# Reading the interface between a minibinder and a Desantisbacteria nuclease domain protein

The target is a Phage-Barnase-EndoU-ColicinE5/D-RelE like nuclease 2 domain-containing protein from Candidatus Desantisbacteria, and the sequence used here may be one domain of it. Its site is a set of strands bearing aromatic, aliphatic and polar side chains, together with a helix and nearby loops.

Target sequence: MENHLDIVYSINGIPIRLTRERWFHIIENHDDLAGYYEDVLSTIEEPDIIIPGYGGTLIAIKGMGTKHYLGVIYKEYPFKKDGFVLSAYFTSKIDRRKAIWPVKS

Starting minibinder, 82 residues: GYKKLPAADFLKMKDKTAEELGQVIRENASTPEEAEFVIDDVITAVTMAEVKGNKEKTAIFSRIYQDMKVEGEEYIKELEAQ

Folding the sequences together gives this model.
């Protein structure tokens, strides 16, 4: 048995942890997320955009289809070289004007 | 023990003081990790309200978050000192 903990690296190079225990916490009231564990991890690693969230959190967002987006709320602690996933959600609408990544070209 | 708090539960708390919100955390968490889960639940509630464009709920949950952050940090310090 391996996987009580998965780690992916954010676009800032910070390791972001997702434990099995935290995953169960996330999906308790988000039944629509239950099959999307790998998508949550990949969204942090390779987002389309990142917007700022509440409390200094970040929201990585990836398109999942027409007007269908996965948002993943996570925190980074750069000084500790640590981070973790708080929650995730699906949405049909995103505000690209809030994006802090990718940087304006 | 901790039980997840959905957005509807926080909406019922809109008129609670900071002290009363601190009591909610204490009633729903017995470890520092569990206290952080309660704070994460309100972050989720405010984020979901904002994503949906609901300015009234966003303001309500934002205030609850601000109070619970302060009260939760105090409670976590107490738990870690035990």
């Amino acid at each position: 048995m391996e996987n009580h903990l998965d780690i992916v690296y954010s676009i800032n190079g910070i390791p972001i942890r997702l434990t099995r225990e935290r995953w169960f916490h996330i999906i308790e009231n988000h039944d629509d997320l239950a099959g999307y564990y790998e998508d949550v991890l990949s969204t942090i690693e390779e987002p389309d955009i990142i917007i700022p969230g509440y409390g200094g959190t970040l929201i990585a967002i990836k398109g999942m289809g027409t007007k269908h987006y996965l948002g993943v709320i996570y925190k980074e602690y750069p000084f500790k070289k640590d981070g973790f996933v708080l929650s995730a959600y699906f949405t049909s609408k995103i505000d690209r004007r809030k994006a802090i990544w990718p940087v304006k070209s | 023990g901790y039980k997840k708090l959905p957005a509807a539960d926080f909406l019922k708390m809109k008129d609670k003081t900071a002290e009363e919100l601190g009591q909610v955390i204490r009633e729903n968490a017995s470890t520092p990790e569990e206290a952080e889960f309660v704070i994460d639940d309100v972050i989720t509630a405010v984020t979901m309200a904002e994503v949906k464009g609901n300015k009234e709920k966003t303001a309500i949950f934002s205030r609850i978050y601000q109070d619970m952050k302060v009260e939760g940090e105090e409670y976590i310090k107490e738990l870690e000192a035990q």

All structures and binding outcomes here come from computation, not from measurement. Each trial makes one or two substitutions in the binder and is compared with the reference, the best design up to that point.

## The target's strands and the surfaces around them

Would p.Asp40Pro with p.Ile43Trp hurt how this binder sticks to the target? Yes, the pair is predicted to hurt a great deal, and the starting design remains the reference.

Binder Asp40 and Ile43 both sit in helix 3 and rest against target Leu86. The variant cannot be placed reliably on the target, so its contacts are unknown. Proline lacks the backbone hydrogen that a helix uses for hydrogen bonding, and tryptophan may be too large for the space. Either could be responsible.

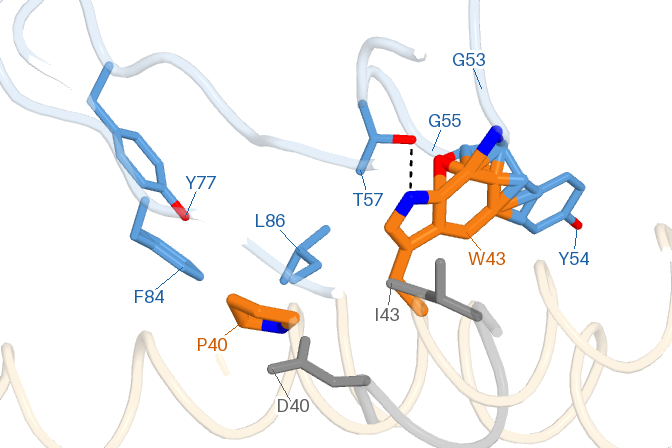
Close-up of p.Asp40Pro and p.Ile43Trp near target Tyr54, Tyr77, Phe84 and Leu86, with old side chains gray, new ones orange and target residues blue. Throughout, dashed lines are the polar contacts of just the one model drawn; only those that persist from model to model count as bonds in the text.

What verdict would you give p.Tyr65His for binding the target? Neutral; predicted binding is flat, and the substitution is not kept.

In binder helix 4, Tyr65 lies against target Tyr54 and Gly55. Histidine gives up the Gly55 contact but stays against Tyr54 and forms a hydrogen bond with it. The smaller, more polar ring seems to make a roughly even trade.

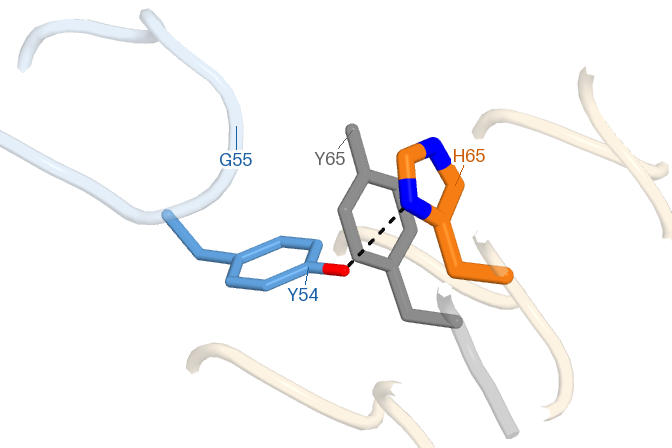
Close-up of p.Tyr65His with target Tyr54 and Gly55.

Will p.Lys4Ala with p.Val51Trp let the binder engage the target more strongly? No, it is expected to engage less strongly, and the reference stands.

Binder Lys4, in a loop, touches target His25 and Asn29, whereas alanine reaches only His25. Binder Val51, in helix 3, touches target Tyr89. Tryptophan keeps that contact, adds a hydrogen bond to it, and spreads over target Ile51, Ile61, Thr91, Lys93 and Ile94. A wider footprint thus need not make a better design, though this trial cannot separate the two substitutions.

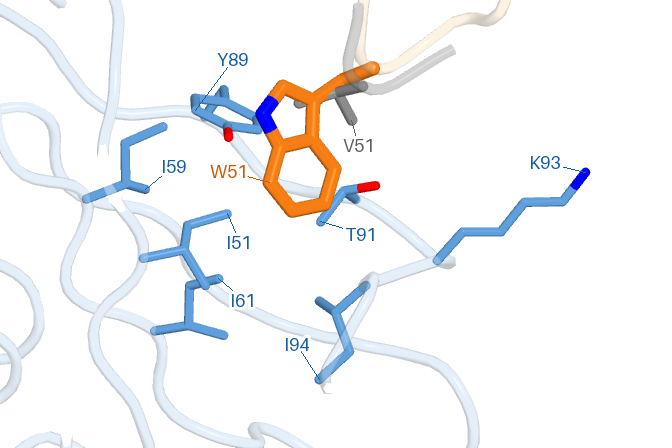
Close-up of p.Val51Trp with target Ile51, Ile61, Tyr89, Thr91, Lys93 and Ile94.

Does p.Asp41Thr disrupt the binder's association with the target? No, modelled association is essentially unaffected, and the reference keeps aspartate.

Neither residue at this helix 3 position makes a lasting contact with the target here, which may be why the exchange matters little. Elsewhere, binder Met48 gains a contact with target His30, to no evident benefit.

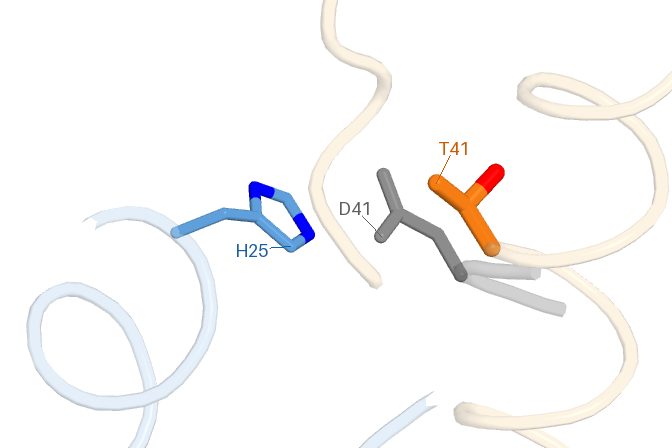
Close-up of p.Asp41Thr with target His25.

Is binding to the target lower or higher after p.Val51Met? Lower, by prediction, so valine stays.

Methionine retains valine's contact with target Tyr89 and extends to Ile94, while binder Thr44 comes against target Ser87. These gains do not explain the decline. Since the tryptophan variant also fares worse, one inference is that binder position 51 suits a compact side chain.

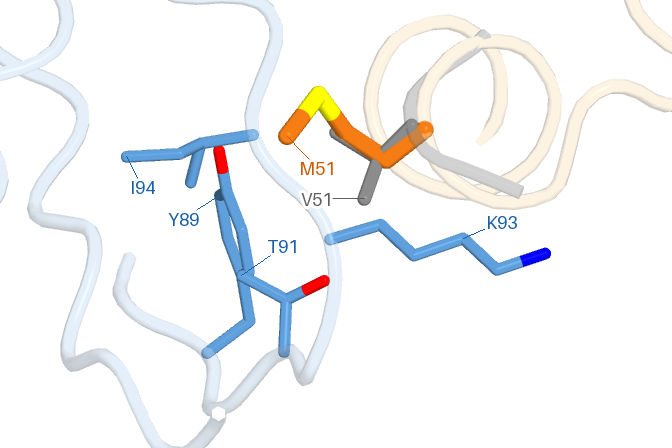
Close-up of p.Val51Met with target Tyr89, Thr91, Lys93 and Ile94.

Is p.Met48Leu with p.Ser62Lys a help, a hindrance, or neither for binding the target? A predicted help, and both substitutions enter the reference.

In binder helix 3, Met48 touches target Tyr89, and leucine touches both Tyr89 and His30. In binder helix 4, Lys62 loses serine's hydrogen bond to target Tyr54 but still lies against that residue. Binder Phe37 also gains target Phe84, and binder Ile43 gains target Gly55. Branched leucine may fit well between two rings, and lysine's long carbon chain may suit a tyrosine face, but neither can be credited alone.

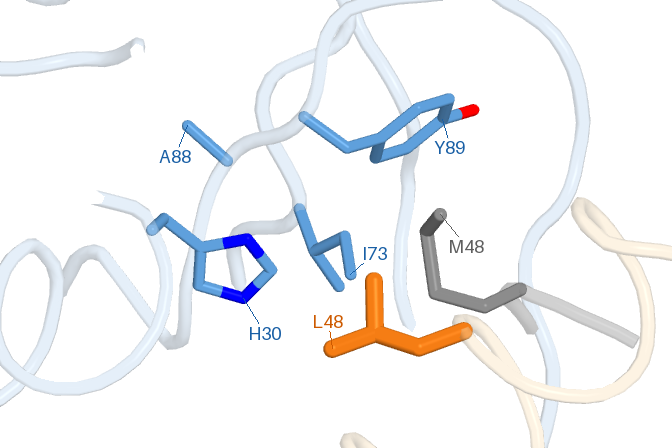
Close-up of p.Met48Leu with target His30, Ile73, Ala88 and Tyr89.

## Binder helix 3 opposite target Leu86 and Arg22

Would p.Thr44Val hurt how this binder sticks to the target? No, it is actually predicted to help greatly, and this variant becomes the reference.

Binder Thr44, in helix 3, only grazes target Leu86 and Ser87, while valine settles against both. The two side chains have nearly the same shape, with a methyl in valine where threonine has a hydroxyl. The likely advantage is that valine covers this part of the strand without burying a polar group beside a leucine.

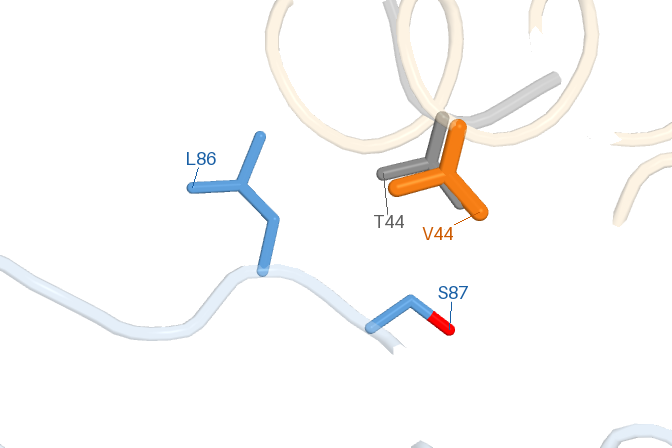
Close-up of p.Thr44Val with target Leu86 and Ser87.

What verdict would you give p.Glu36Leu with p.Asp40Gln? Very unfavourable; computed binding falls sharply, and neither is kept.

In the reference's helix 3, Glu36 brushes target Tyr77, and binder Asp40 now forms a salt bridge with target Lys75 as well as touching Leu86. The variant yields no trustworthy arrangement of the complex. Removing two negative charges near a target lysine is a plausible cause, but there are no new contacts against which to check it.

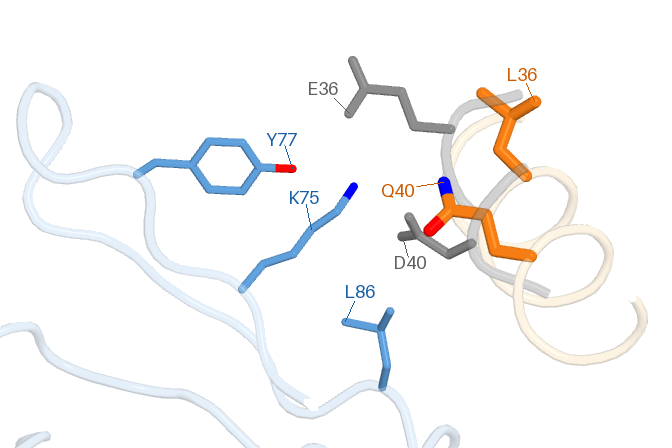
Close-up of p.Glu36Leu and p.Asp40Gln, with the variant laid onto the earlier design's pose beside target Lys75, Tyr77 and Leu86.

Will p.Asp41Gln let the binder engage the target more strongly? No, about as strongly in the prediction, so the reference is unchanged.

Binder Asp41 now has a salt bridge with target Arg22, and glutamine holds no regular contact in its place. Meanwhile, binder Lys4 gains target Glu28 and binder Phe37 gains target Arg22. Those contacts may offset the loss, or the bridge may contribute little in this design.

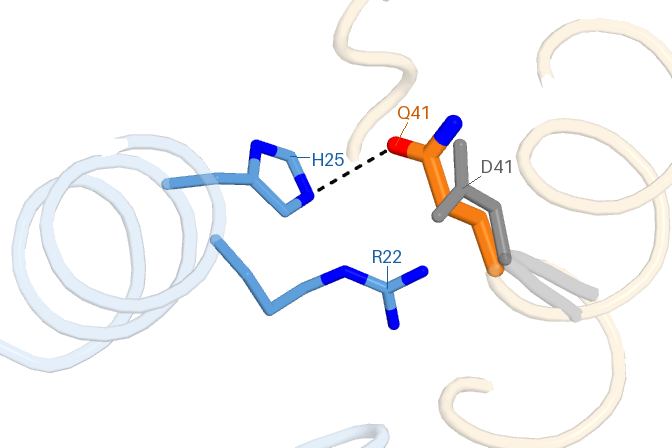
Close-up of p.Asp41Gln with target Arg22 and His25.

Does p.Lys4Gly with p.Asp40Phe disrupt the binder's association with the target? No, predicted association is promoted, and both pass into the reference.

Binder Lys4 touches target His25 and forms a hydrogen bond with Asn29, whereas glycine merely skims target Arg22 and His25. Binder Phe40 gives up aspartate's salt bridge and lies against target Lys75, Tyr77 and Leu86. Elsewhere, binder Glu33 gains a salt bridge with target Arg17 and a contact with Phe84, and binder Phe37 gains target Arg22.

A phenyl ring plausibly suits a patch made of a tyrosine, a leucine and the carbon chain of a lysine. The glycine could also contribute by letting the binder settle differently, so the credit belongs to the pair.

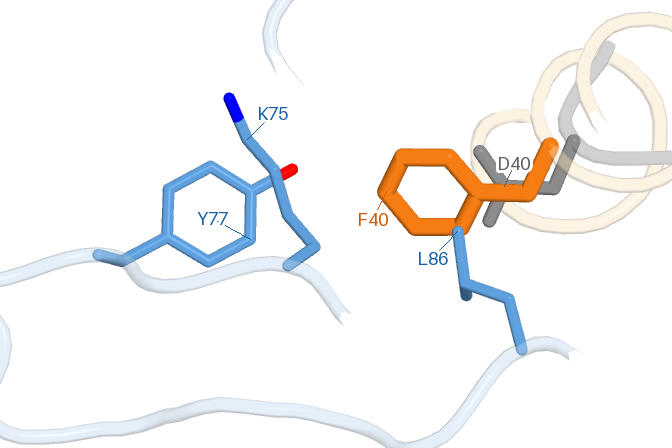
Close-up of p.Asp40Phe with target Lys75, Tyr77 and Leu86.

Is binding lower or higher after p.Phe37Gln? It is expected to be lower, and phenylalanine is retained.

From helix 3, binder Phe37 spans target Arg22, Phe84 and Leu86. Glutamine keeps only a faint contact with Arg22. Binder Glu33 also loses target Arg17 and Phe84, and binder Ile43 loses target Gly55. The ring probably covers nonpolar surface and steadies the helix in a way that a flexible amide cannot.

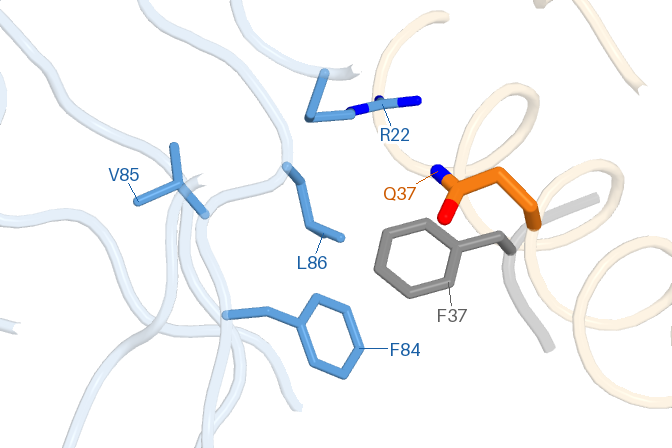
Close-up of p.Phe37Gln with target Arg22, Phe84, Val85 and Leu86.

## Binder helix 3 and its flanking contacts

What is your verdict on p.Asp41Gln with p.Lys62Arg: a help, a hindrance, or neither? A hindrance to predicted binding, so the reference holds.

Binder Gln41 barely reaches target Arg22, with which aspartate has a salt bridge. Binder Arg62 replaces lysine's packing against target Tyr54 with a hydrogen bond. Binder Phe40 gains target Thr57 and Phe84, and binder Glu50 forms a hydrogen bond with target Tyr54. However, binder Glu33 loses target Arg17, and both it and binder Phe37 lose target Phe84. The earlier neutral result for p.Asp41Gln comes from a different reference, so it cannot put the blame on arginine.

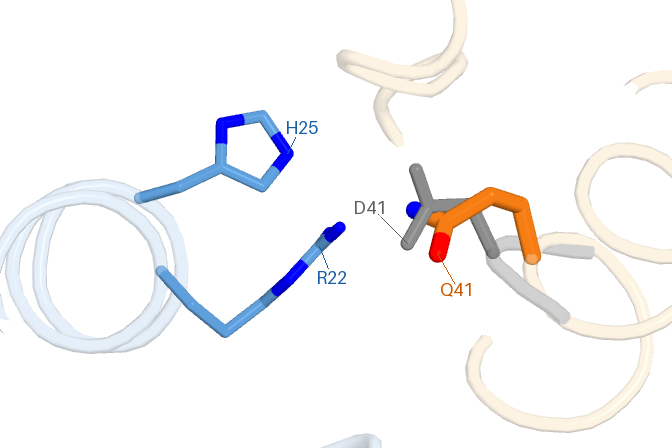
Close-up of p.Asp41Gln beside target Arg22 and His25.

Would p.Glu33Lys with p.Val51Tyr hurt how this binder sticks? Yes, the pair is predicted to hurt, and it is set aside.

In binder helix 3, Lys33 keeps glutamate's contact with target Phe84 but loses the salt bridge with Arg17, whose charge it now shares. Binder Tyr51 touches target Thr91 in addition to valine's partner, Tyr89. The charge reversal could explain the decline, as could another large residue at binder position 51.

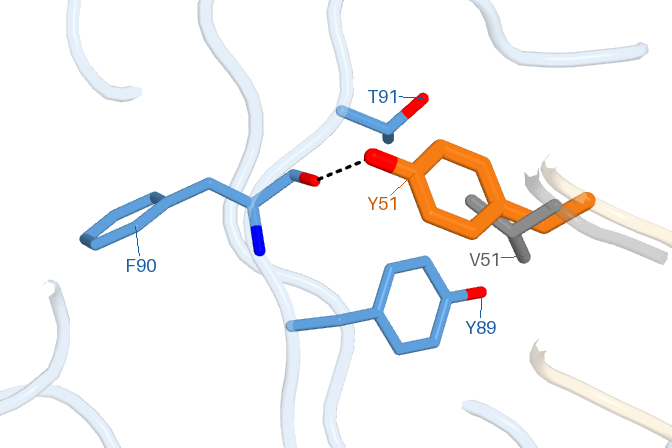
Close-up of p.Val51Tyr with target Tyr89, Phe90 and Thr91.

What verdict would you give p.Asp41Asn? Strongly unfavourable; modelled binding goes far down, and aspartate stays.

Asparagine is close to aspartate in shape but uncharged, and the salt bridge with target Arg22 gives way to glancing contacts with Arg22 and His25. Binder Glu33 loses target Arg17 and Phe84, and binder Phe37 loses target Leu86. The charge may help position the helix in this reference. Yet threonine and glutamine are tolerated in earlier references, so any need for it appears to depend on context, and the bridge alone does not explain so large a drop.

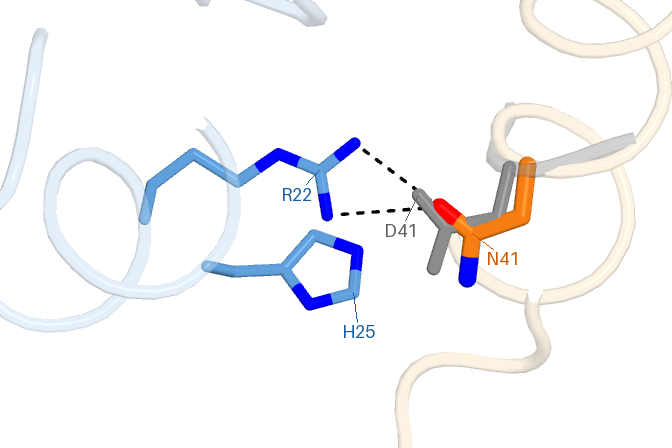
Close-up of p.Asp41Asn with target Arg22 and His25.

Will p.Leu5Glu with p.Lys62Ser let the binder engage the target more strongly? No, less strongly by computation, and neither is carried forward.

Binder Leu5, in a loop, lightly touches target His25, and glutamate instead just reaches Asn29. Binder Ser62 has no stable partner where lysine rests on target Tyr54. Binder Glu50 now meets that tyrosine and forms a hydrogen bond with it, and binder Phe40 gains target Phe84. Against this, binder Glu33 loses target Arg17 and Phe84, and binder Phe37 loses target Arg22. Such scattered changes suggest a shift in the binder's seating, which either substitution might cause.

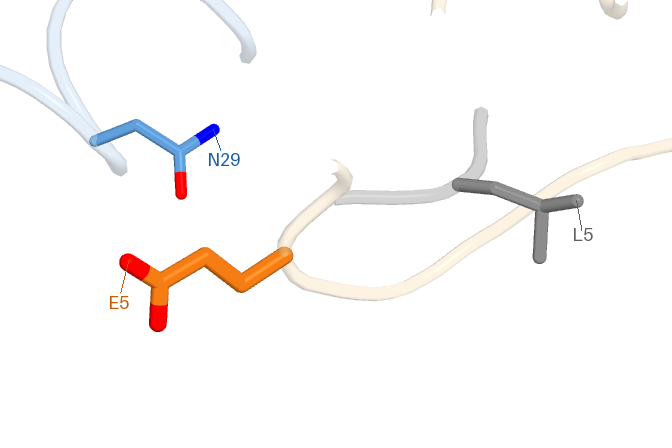
Close-up of p.Leu5Glu with target Asn29, the old binder laid onto the new pose.

Does p.Gly4Ser with p.Phe40Ile disrupt association with the target? Yes, predicted association is severely disrupted, and the reference remains.

Binder Ser4 rests on target His25 and forms a hydrogen bond with Asn29, where glycine hardly makes contact. Binder Ile40 keeps target Leu86 and adds Phe84, but loses phenylalanine's contacts with Lys75 and Tyr77. Binder Glu33 again loses both partners, and binder Phe37 loses target Leu86. Isoleucine may lack the ring's reach, or the renewed loop contact may hold the binder in a poorer position.

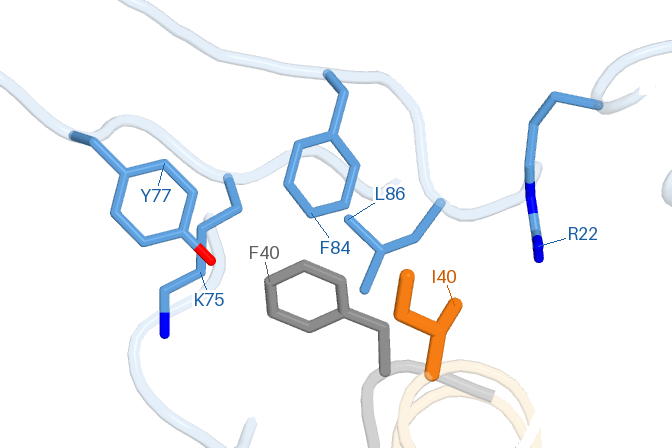
Close-up of p.Phe40Ile with target Arg22, Lys75, Tyr77, Phe84 and Leu86.

## The whole interface

The best design carries p.Lys4Gly, p.Asp40Phe, p.Thr44Val, p.Met48Leu and p.Ser62Lys. It is predicted to bind far better than the start, and its interface is modelled with confidence.

Final sequence: GYKGLPAADFLKMKDKTAEELGQVIRENASTPEEAEFVIFDVIVAVTLAEVKGNKEKTAIFKRIYQDMKVEGEEYIKELEAQ

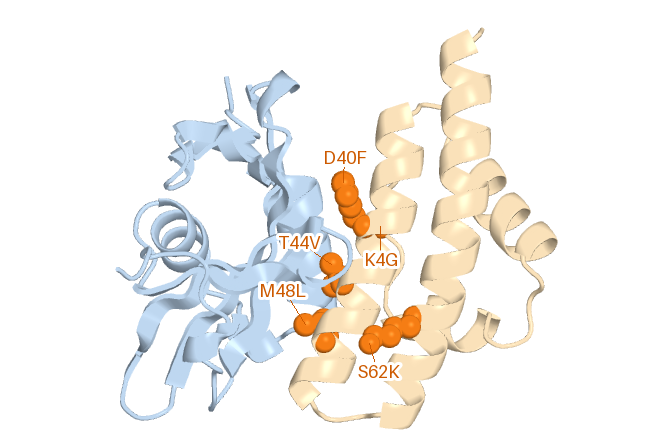
The whole final complex, with the target pale blue, the binder pale orange and side chains that differ from the start as orange spheres.

The predictions favour a helix that lays a nonpolar face across the target's strands. The clearest evidence is for a small hydrophobic residue at binder position 44, against target Leu86 and Ser87, and an aromatic ring at binder position 37, against target Arg22, Phe84 and Leu86. Paired trials also support binder Phe40 against target Lys75, Tyr77 and Leu86, together with binder Gly4. Likewise, they support binder Leu48 against target His30 and Tyr89, together with binder Lys62.

Around this core, the predictions favour compact binder Val51 beside target Tyr89, and acidic binder Glu33 and Asp41 opposite target Arg17 and Arg22, although Glu33 is never tested alone. Binder Ile43, Val46, Lys62 and Tyr65 gather around target Tyr54, with histidine tolerated at position 65. Binder Thr47 meets target Ile73, and binder Glu36 forms a hydrogen bond with target Tyr77.

On the binder, the predictions argue against a polar residue at 37 or 44, a larger one at 51, and asparagine at 41 in the final setting. They also strongly disfavour the pairs p.Asp40Pro with p.Ile43Trp, p.Glu36Leu with p.Asp40Gln, and p.Gly4Ser with p.Phe40Ile. Overall, they favour a close fit along helix 3 over extra contacts at its edges.